Editing a minibinder against a HIT domain protein

The target, a HIT domain-containing protein from Actinomycetes, or possibly one domain of it: MRVQVWEDPHWRMTTALLGEVPGFSFLEPKRHIRYLHELDGAEATTFGAVLAECMCAVKQATDAELVYVYVFGGSFDHLHVHLAPHHEGGALNDSMIKGEVVETELDSGAIVQTSEDFPLRPEVEMRKVADLIRGSWDSQPAGSSPEHPESASGEVETRSAAIGSAGHTRLRRITVSYTRGP

The starting design, a 93-residue helical minibinder: SMIEAMYKVLYKLNEMAESMLAKGDKEGLDPLMEEVKGYEKEFKESGEMNELISRFFTQMKAATEEAQKHPERFPEMIKLLLGQVRFMVNELH

Co-folded model of the target and the binder:
């Protein structure tokens, strides 16, 4: 389960109520876009500013040292940009994106995949942090929010070279740290 | 959406497994297996099943069945099930 903590005309951000990392958030376009390389139009022109603002909100609300940003492809039909707050010794693993994956062979011979490094946090804690993130916009002065693309024009060509190897959880992780707001 | 449906499943399964572990309630394994099978059926019927979700249900059934066969390893096996839930939560992240 997730709760919405922010939106504008093109984007929404939700925060996880189930997970190992309080404040783990998901930025997604309202328009159906499957892959990051397919961004175009208003979503392409607003992405950088929206991402930075959302990262700042998550960082401030969680007092995180860093907010990691990543996108995984292939398994889901809608673009999700992950914003993962990190503290030294926190619930992100050494790869900064998910818990350690352990494969265990059962007596039946079946192989099962587990994550054993960090317990799931209580929902009340996750919800408290989500409320802090949502509240970060309530404290902004009136008129400081960027709202509208005014441009009605604008083919922005987008060429990208995204690599999404579906079906394998092998260890192709791209970690991008963004700290220190503007 | 499929992600929200999967989160509901993971929340429920986690709650059941944690309760069983805390109480030492081995009799909770049969209800747990029924929930897993019921959720799998729902995903098949809705057309929202993908490779990741299918693999999760297959592995959960295998581990739950092994737990039913080995009541002497109950705490260890429930912790394994909880690890599978955490794995899937992390895949949805």
């Amino acid at each position: 389960m997730r709760v919405q903590v922010w939106e504008d005309p093109h984007w929404r951000m939700t925060t996880a109520l189930l997970g190992e990392v309080p404040g783990f958030s998901f930025l997604e376009p309202k328009r159906h876009i499957r892959y990051l390389h397919e961004l175009d139009g208003a979503e392409a022109t607003t992405f950088g500013a929206v991402l930075a603002e959302c990262m700042c909100a998550v960082k401030q609300a969680t007092d995180a040292e860093l907010v990691y940003v990543y996108v995984f492809g292939g398994s889901f039909d809608h673009l999700h940009v992950h914003l993962a707050p990190h503290h030294e010794g926190g619930a992100l693993n050494d790869s900064m994106i998910k818990g350690e994956v352990v494969e265990t062979e059962l007596d039946s011979g079946a192989i099962v995949q587990t994550s054993e490094d960090f317990p799931l946090r209580p929902e009340v804690e996750m919800r408290k942090v989500a409320d802090l993130i949502r509240g970060s916009w309530d404290s902004q002065p009136a008129g400081s929010s960027p709202e509208h693309p005014e441009s009605a024009s604008g083919e922005v060509e987008t060429r990208s070279a995204a690599i999404g190897s579906a079906g394998h959880t092998r260890l192709r992780r791209i970690t991008v740290s963004y700290t220190r707001g503007p | 959406s499929m992600i929200e449906a999967m989160y509901k499943v993971l929340y429920k399964l986690n709650e059941m497994a944690e309760s069983m572990l805390a109480k030492g309630d081995k009799e909770g394994l049969d209800p747990l297996m029924e929930e897993v099978k019921g959720y799998e059926k729902e995903f098949k019927e809705s057309g929202e099943m993908n490779e990741l979700i299918s693999r999760f249900f297959t592995q959960m059934k295998a581990a739950t069945e092994e737990a039913q066969k080995h009541p002497e390893r109950f705490p260890e096996m429930i912790k394994l099930l909880l690890g599978q839930v955490r794995f899937m939560v992390n895949e949805l992240h």

At the outset, binder helix 4 lies against target strand residues V101, V112, Q113 and T114 and reaches the loops around target E20 and L120. Helix 1 meets target L18 and E123, while helix 3 approaches target L106 and D107. Every structure and binding change here is a computational prediction, not an observation. Each step edits the binder and is compared with the current lead, the best design so far.

What is the expected effect of E66D/R73E on binding? It is expected to enhance binding, and this variant becomes the current lead. The shorter D66 in helix 3 stays against target L106 and gains a salt bridge to target R170. Loop residue 73, which only grazed target D107, now also pairs with R170, suggesting that acids suit this patch.

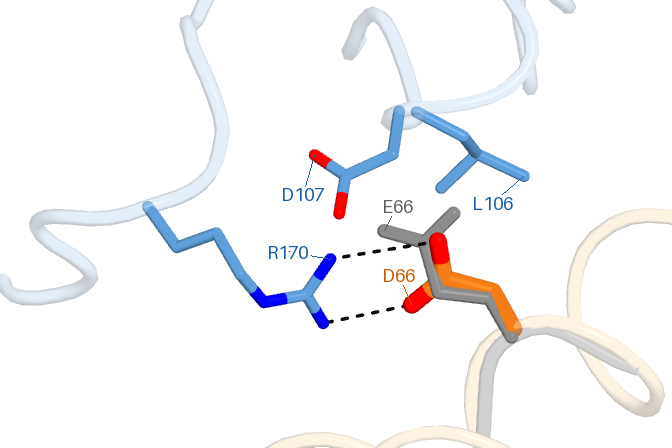
E66D near target L106, D107 and R170, with the old side chain gray, the new one orange and target residues blue. Throughout, dashed lines are the polar contacts of just the one model drawn; the text follows the consensus of the predictions, so the two can differ.

Will the target be bound less tightly after E4D/F87W/H93L? No, about equally tightly in the prediction, so the current lead stays. In helix 1, D4 gains a salt bridge to target R2, while W87 in helix 4 keeps phenylalanine's strand contacts. Terminal L93 loses a backbone hydrogen bond to target H82 and rests against target F24 and I97. Gains and losses may cancel.

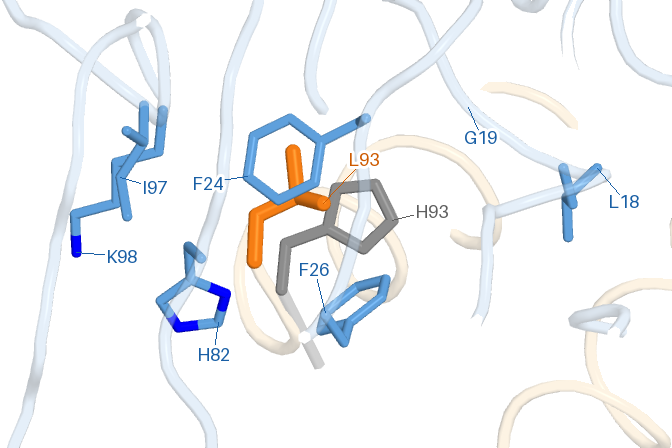
H93L with target F24, F26, H82 and I97.

Judge the N14Q/D66L/H70Q variant: does binding drop? Yes, predicted binding drops, and the edits are discarded. Q14 still touches target L120, but L66 cannot form the salt bridge to target R170, and loop residue 70 loses its hydrogen bond to that arginine. The binder also settles differently, perhaps because this anchor loosens.

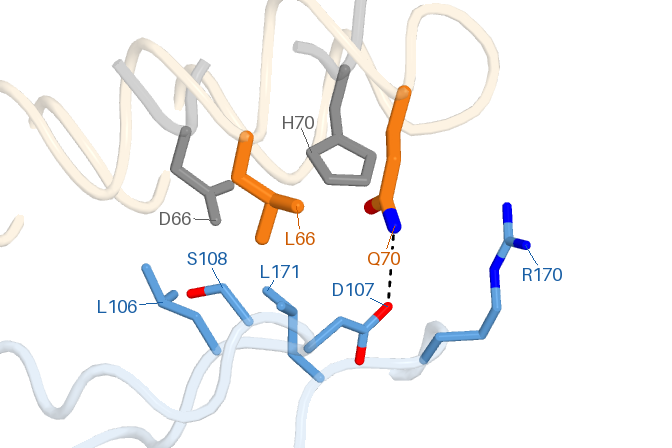
D66L/H70Q beside target L106, D107 and R170.

What should Y11K/N90R do to binding? It is expected to strengthen it, and both edits join the current lead. In helix 1, K11 turns a hydrogen bond with target E123 into a salt bridge. In helix 4, R90 replaces asparagine's hydrogen bonds to target E20 and S115 with salt bridges to target E20 and D117. Both put positive charge beside acids, a plausible source of the gain.

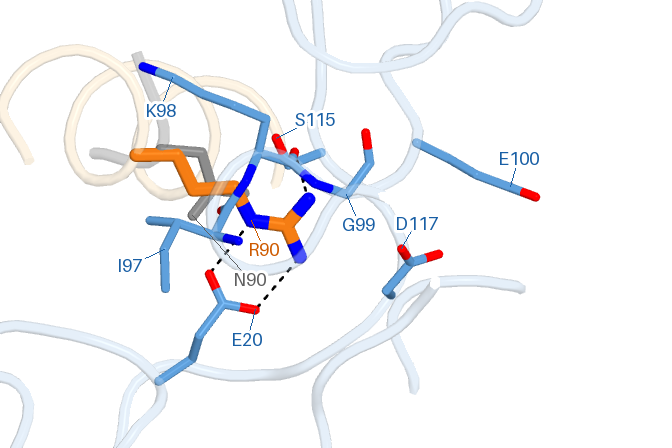
N90R among target E20, K98, S115 and D117.

Will the target be held less tightly after I3S/V89Y? Yes, less tightly in the model, so neither edit is kept. The small serine in helix 1 loses isoleucine's contact with target F76. In helix 4, Y89 keeps valine's partners, target L18 and L120, and adds a hydrogen bond to the L18 backbone. The lost nonpolar contact or tyrosine's bulk could be responsible.

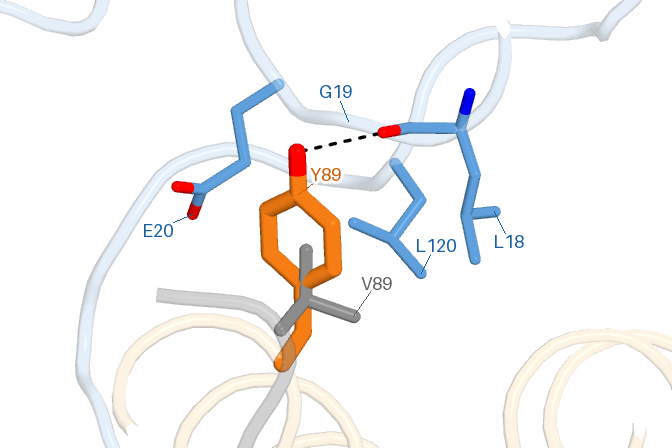
V89Y with target L18, G19, E20 and L120.

Consider I3V/E76I/F87Y: does binding fall? No, predicted binding holds roughly steady, and the current lead is unchanged. Binder V3 still meets target F76, and I76 in helix 4 still meets target H168. Binder Y87 preserves the ring's strand contacts and also reaches target S115, so this position seems to accept different aromatics.

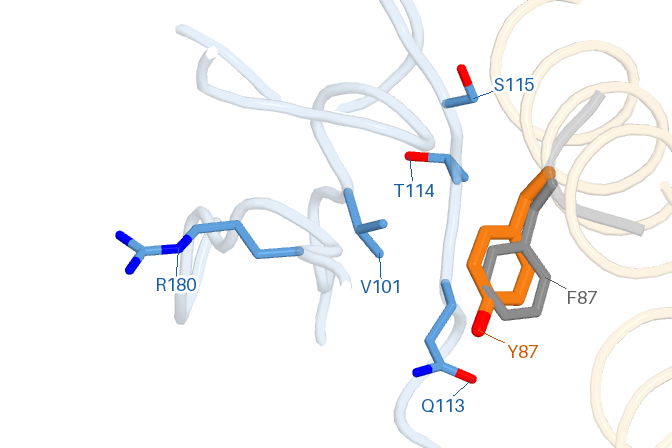
F87Y against target V101, Q113, T114 and S115.

How is H70Q/L92W expected to affect binding? It is expected to diminish it, and the variant is set aside. Binder Q70 keeps a hydrogen bond to target D107 but lets go of target R170, whose salt bridge to binder D66 also disappears. In helix 4, W92 touches target F76 but lacks leucine's backbone hydrogen bond to target R2. Either edit may contribute.

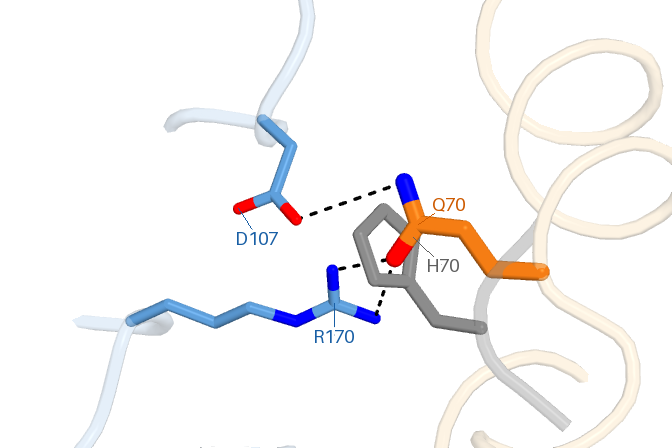
H70Q with target D107 and R170.

Is the target bound less tightly after H70N/E73K/H93Q? Yes, the computed binding is weaker, so the current lead stands. Binder K73 pairs with target D107 instead of R170, and binder residues 66 and 70 lose that arginine too. At the terminus, Q93 gives up contacts with target L18, F24 and H82. This step probably weakens two separate patches.

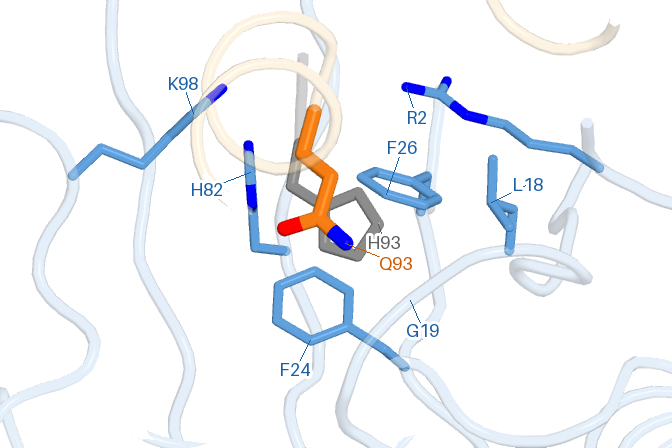
H93Q near target L18, F24, F26 and H82.

Judge I3K/H70N/K79E: does binding drop? No, it is predicted to climb, and all three edits enter the current lead. Binder K3 still touches target F76, and N70 stays against target R170, though without histidine's hydrogen bonds. In helix 4, E79 reaches target A162 and I163, where lysine had no lasting partner. Binder R90 also gains a hydrogen bond to target S95. No single edit can be credited.

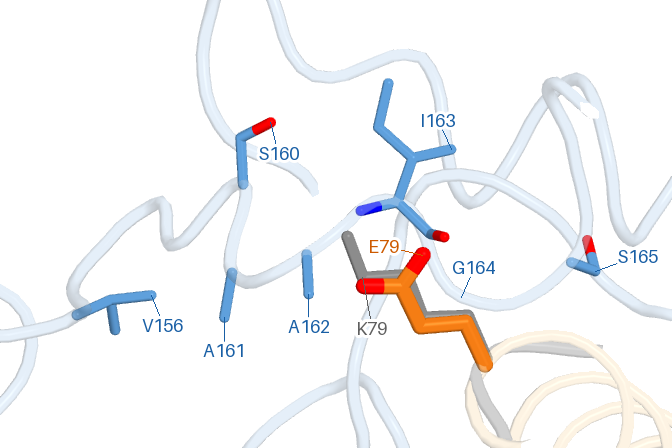
K79E beside target A162, I163 and S165.

What effect should L10F/Q84L/R86M have? It is expected to diminish binding greatly, and the edits are dropped. F10 in helix 1 and L84 in helix 4 make fuller contact with target L18 and V112, respectively. However, binder M86 loses arginine's hydrogen bonds to the backbone of target S115 and F118, and binder V89 parts from target L120. These contacts do not clearly explain so large a loss.

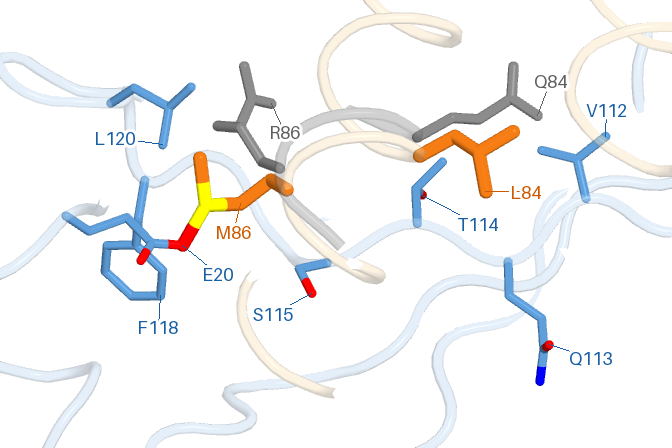
Q84L/R86M with target E20, V112, S115, F118 and L120.

Will the target be bound less tightly after S19D/E35L/R86V? No, more tightly by prediction, making this the current lead. Positions 19 and 35, in helices 1 and 2, have no stable target contact before or after. Binder V86 trades arginine's hydrogen bonds for a seat against target E20, S115 and L120. Those bonds thus appear dispensable, and a compact side chain may fit better, though the other edits could matter too.

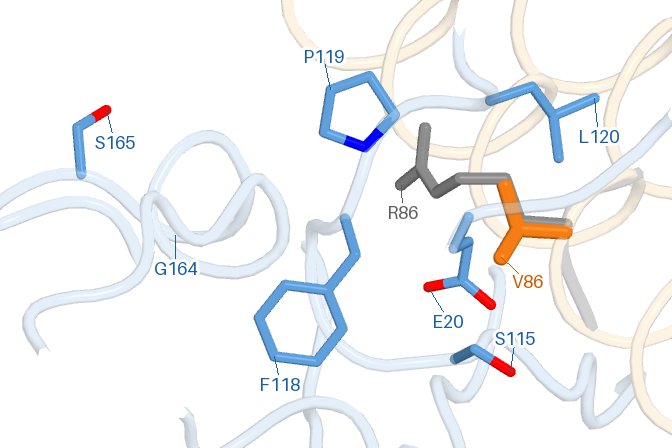
R86V among target E20, S115, F118 and L120.

Take E73K/F87P: does binding fall? Yes, modelled binding falls sharply, and the current lead stays. Binder residue 73 again exchanges target R170 for D107. Binder P87 loses the ring's contact with target Q113, and Q59 in helix 3 loses a hydrogen bond to the same residue. Proline, lacking a backbone amide hydrogen, may also distort helix 4.

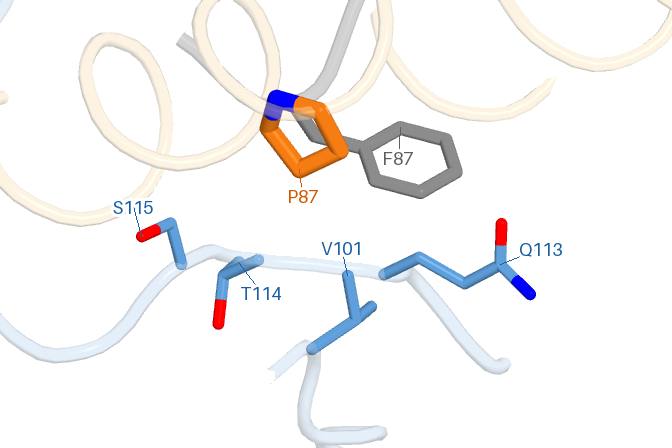
F87P with target V101, Q113, T114 and S115.

What is the expected effect of L10V/A62V? Much weaker binding is expected, so neither edit is carried forward. Binder V10 loses a marginal contact with target L18. In helix 3, A62 only brushed target L106 and A110, whereas V62 meets target R34 in a repositioned complex, and binder Y7 leaves target L18. The branched valine may not fit where alanine did.

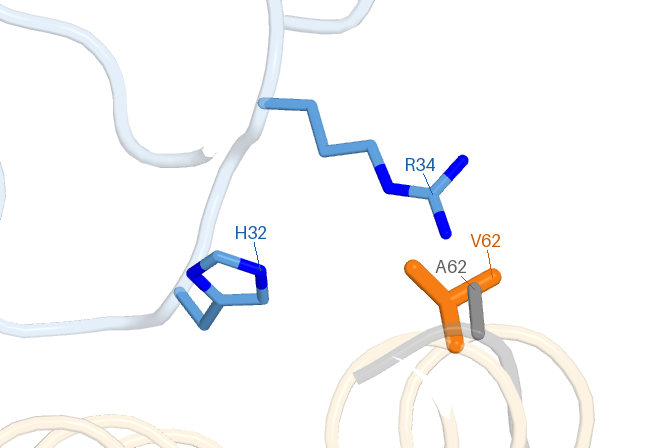
A62V near target H32 and R34, with the old binder overlaid on the new pose.

Does V86R/H93Q leave the target less tightly bound? Yes, according to the prediction, and the current lead is retained. Binder R86 touches target L120 but lacks valine's contacts with target E20 and S115. Binder Q93 largely disengages, losing histidine's fit against target F24 and F26 and its backbone hydrogen bonds to target H80 and H82. Both losses plausibly count.

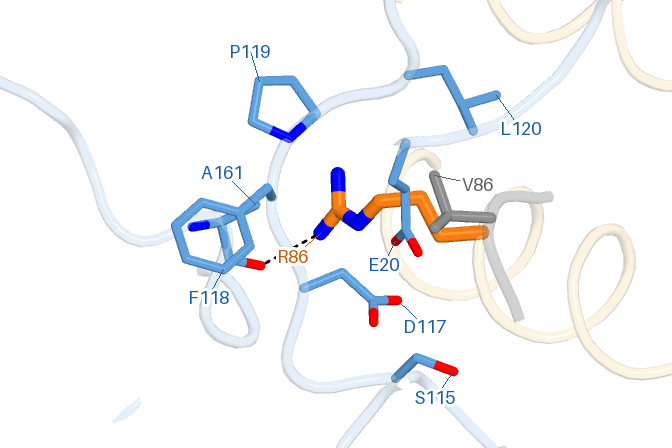
V86R beside target E20, S115 and L120.

Judge D66E/E79K/V86R: does binding drop? Yes, predicted binding drops steeply, and these returns to starting residues are rejected. Binder R86 regains its hydrogen bonds to the target backbone, and position 79 has no lasting contact in either model here. Binder E66 loses the salt bridge to target R170 while staying near the negative target D107, which may leave that repulsion uncompensated.

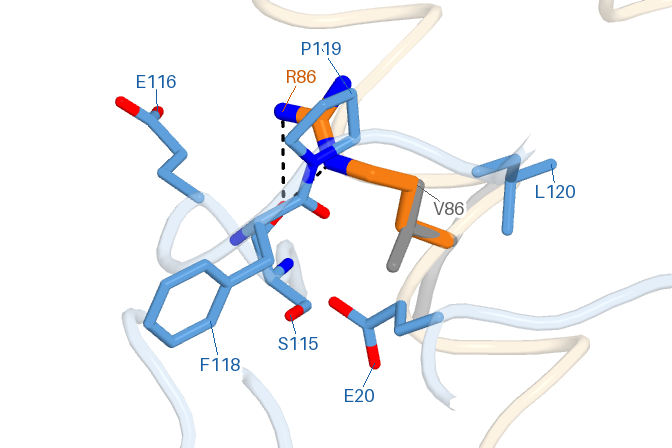
V86R with target S115, F118, P119 and L120.

How should L80I/V89H/H93Q affect binding? It is expected to diminish it greatly, so the edits are not kept. In helix 4, I80 leaves target V112 and T114 for target L171. Binder H89 adds hydrogen bonds to target L18 and E20, but binder V86 loses target L120, and Q93 again comes loose. The new polar contacts apparently cannot offset the disturbed packing.

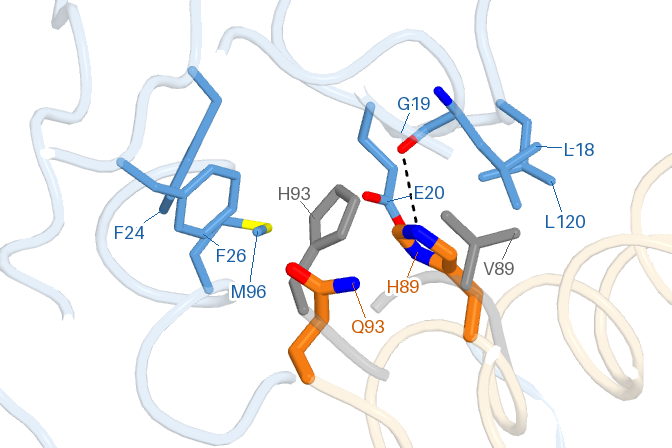
V89H/H93Q near target L18, E20, F24, F26 and L120.

The best design overall is the one produced by the S19D/E35L/R86V step, and it is predicted to bind far better than the start, with a confidently modelled interface. In full, it carries I3K/Y11K/S19D/E35L/E66D/H70N/R73E/K79E/R86V/N90R.

Its sequence: SMKEAMYKVLKKLNEMAEDMLAKGDKEGLDPLMELVKGYEKEFKESGEMNELISRFFTQMKAATEDAQKNPEEFPEMIELLLGQVVFMVRELH

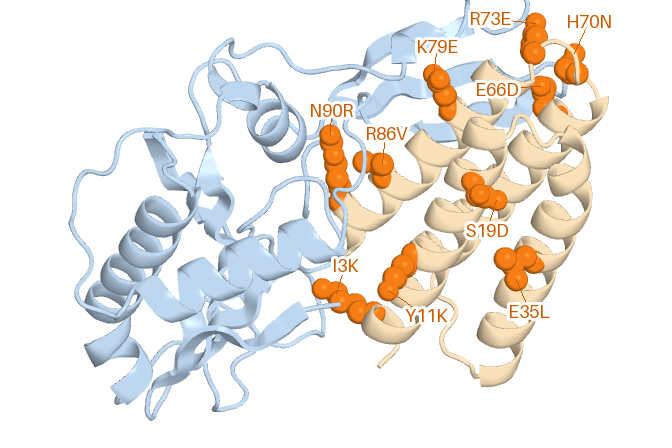
The whole final complex, with the target pale blue, the binder pale orange and side chains that differ from the start as orange spheres.

Because every step combines edits, preferences at single positions remain inferences. The predictions favor a mostly nonpolar face on helix 4: leucine at 80 against target V112 and T114, an aromatic at 87 over target V101, Q113 and T114, and compact valines at 86 and 89 around target L120. Binder Q59 and G83, never edited, supply hydrogen bonds to target Q113 and S115, respectively, while histidine at 93 seats the terminus against target F24 and F26.

Around that face, the predictions favor complementary charges: aspartate at 66 and glutamate at 73 for target R170, lysine at 11 for target E123, and arginine at 90 for target E20. They disfavor variants that give up the salt bridges to target R170, enlarge binder positions 62 or 89, or carry isoleucine at 80, proline at 87, or glutamine at 70 or 93.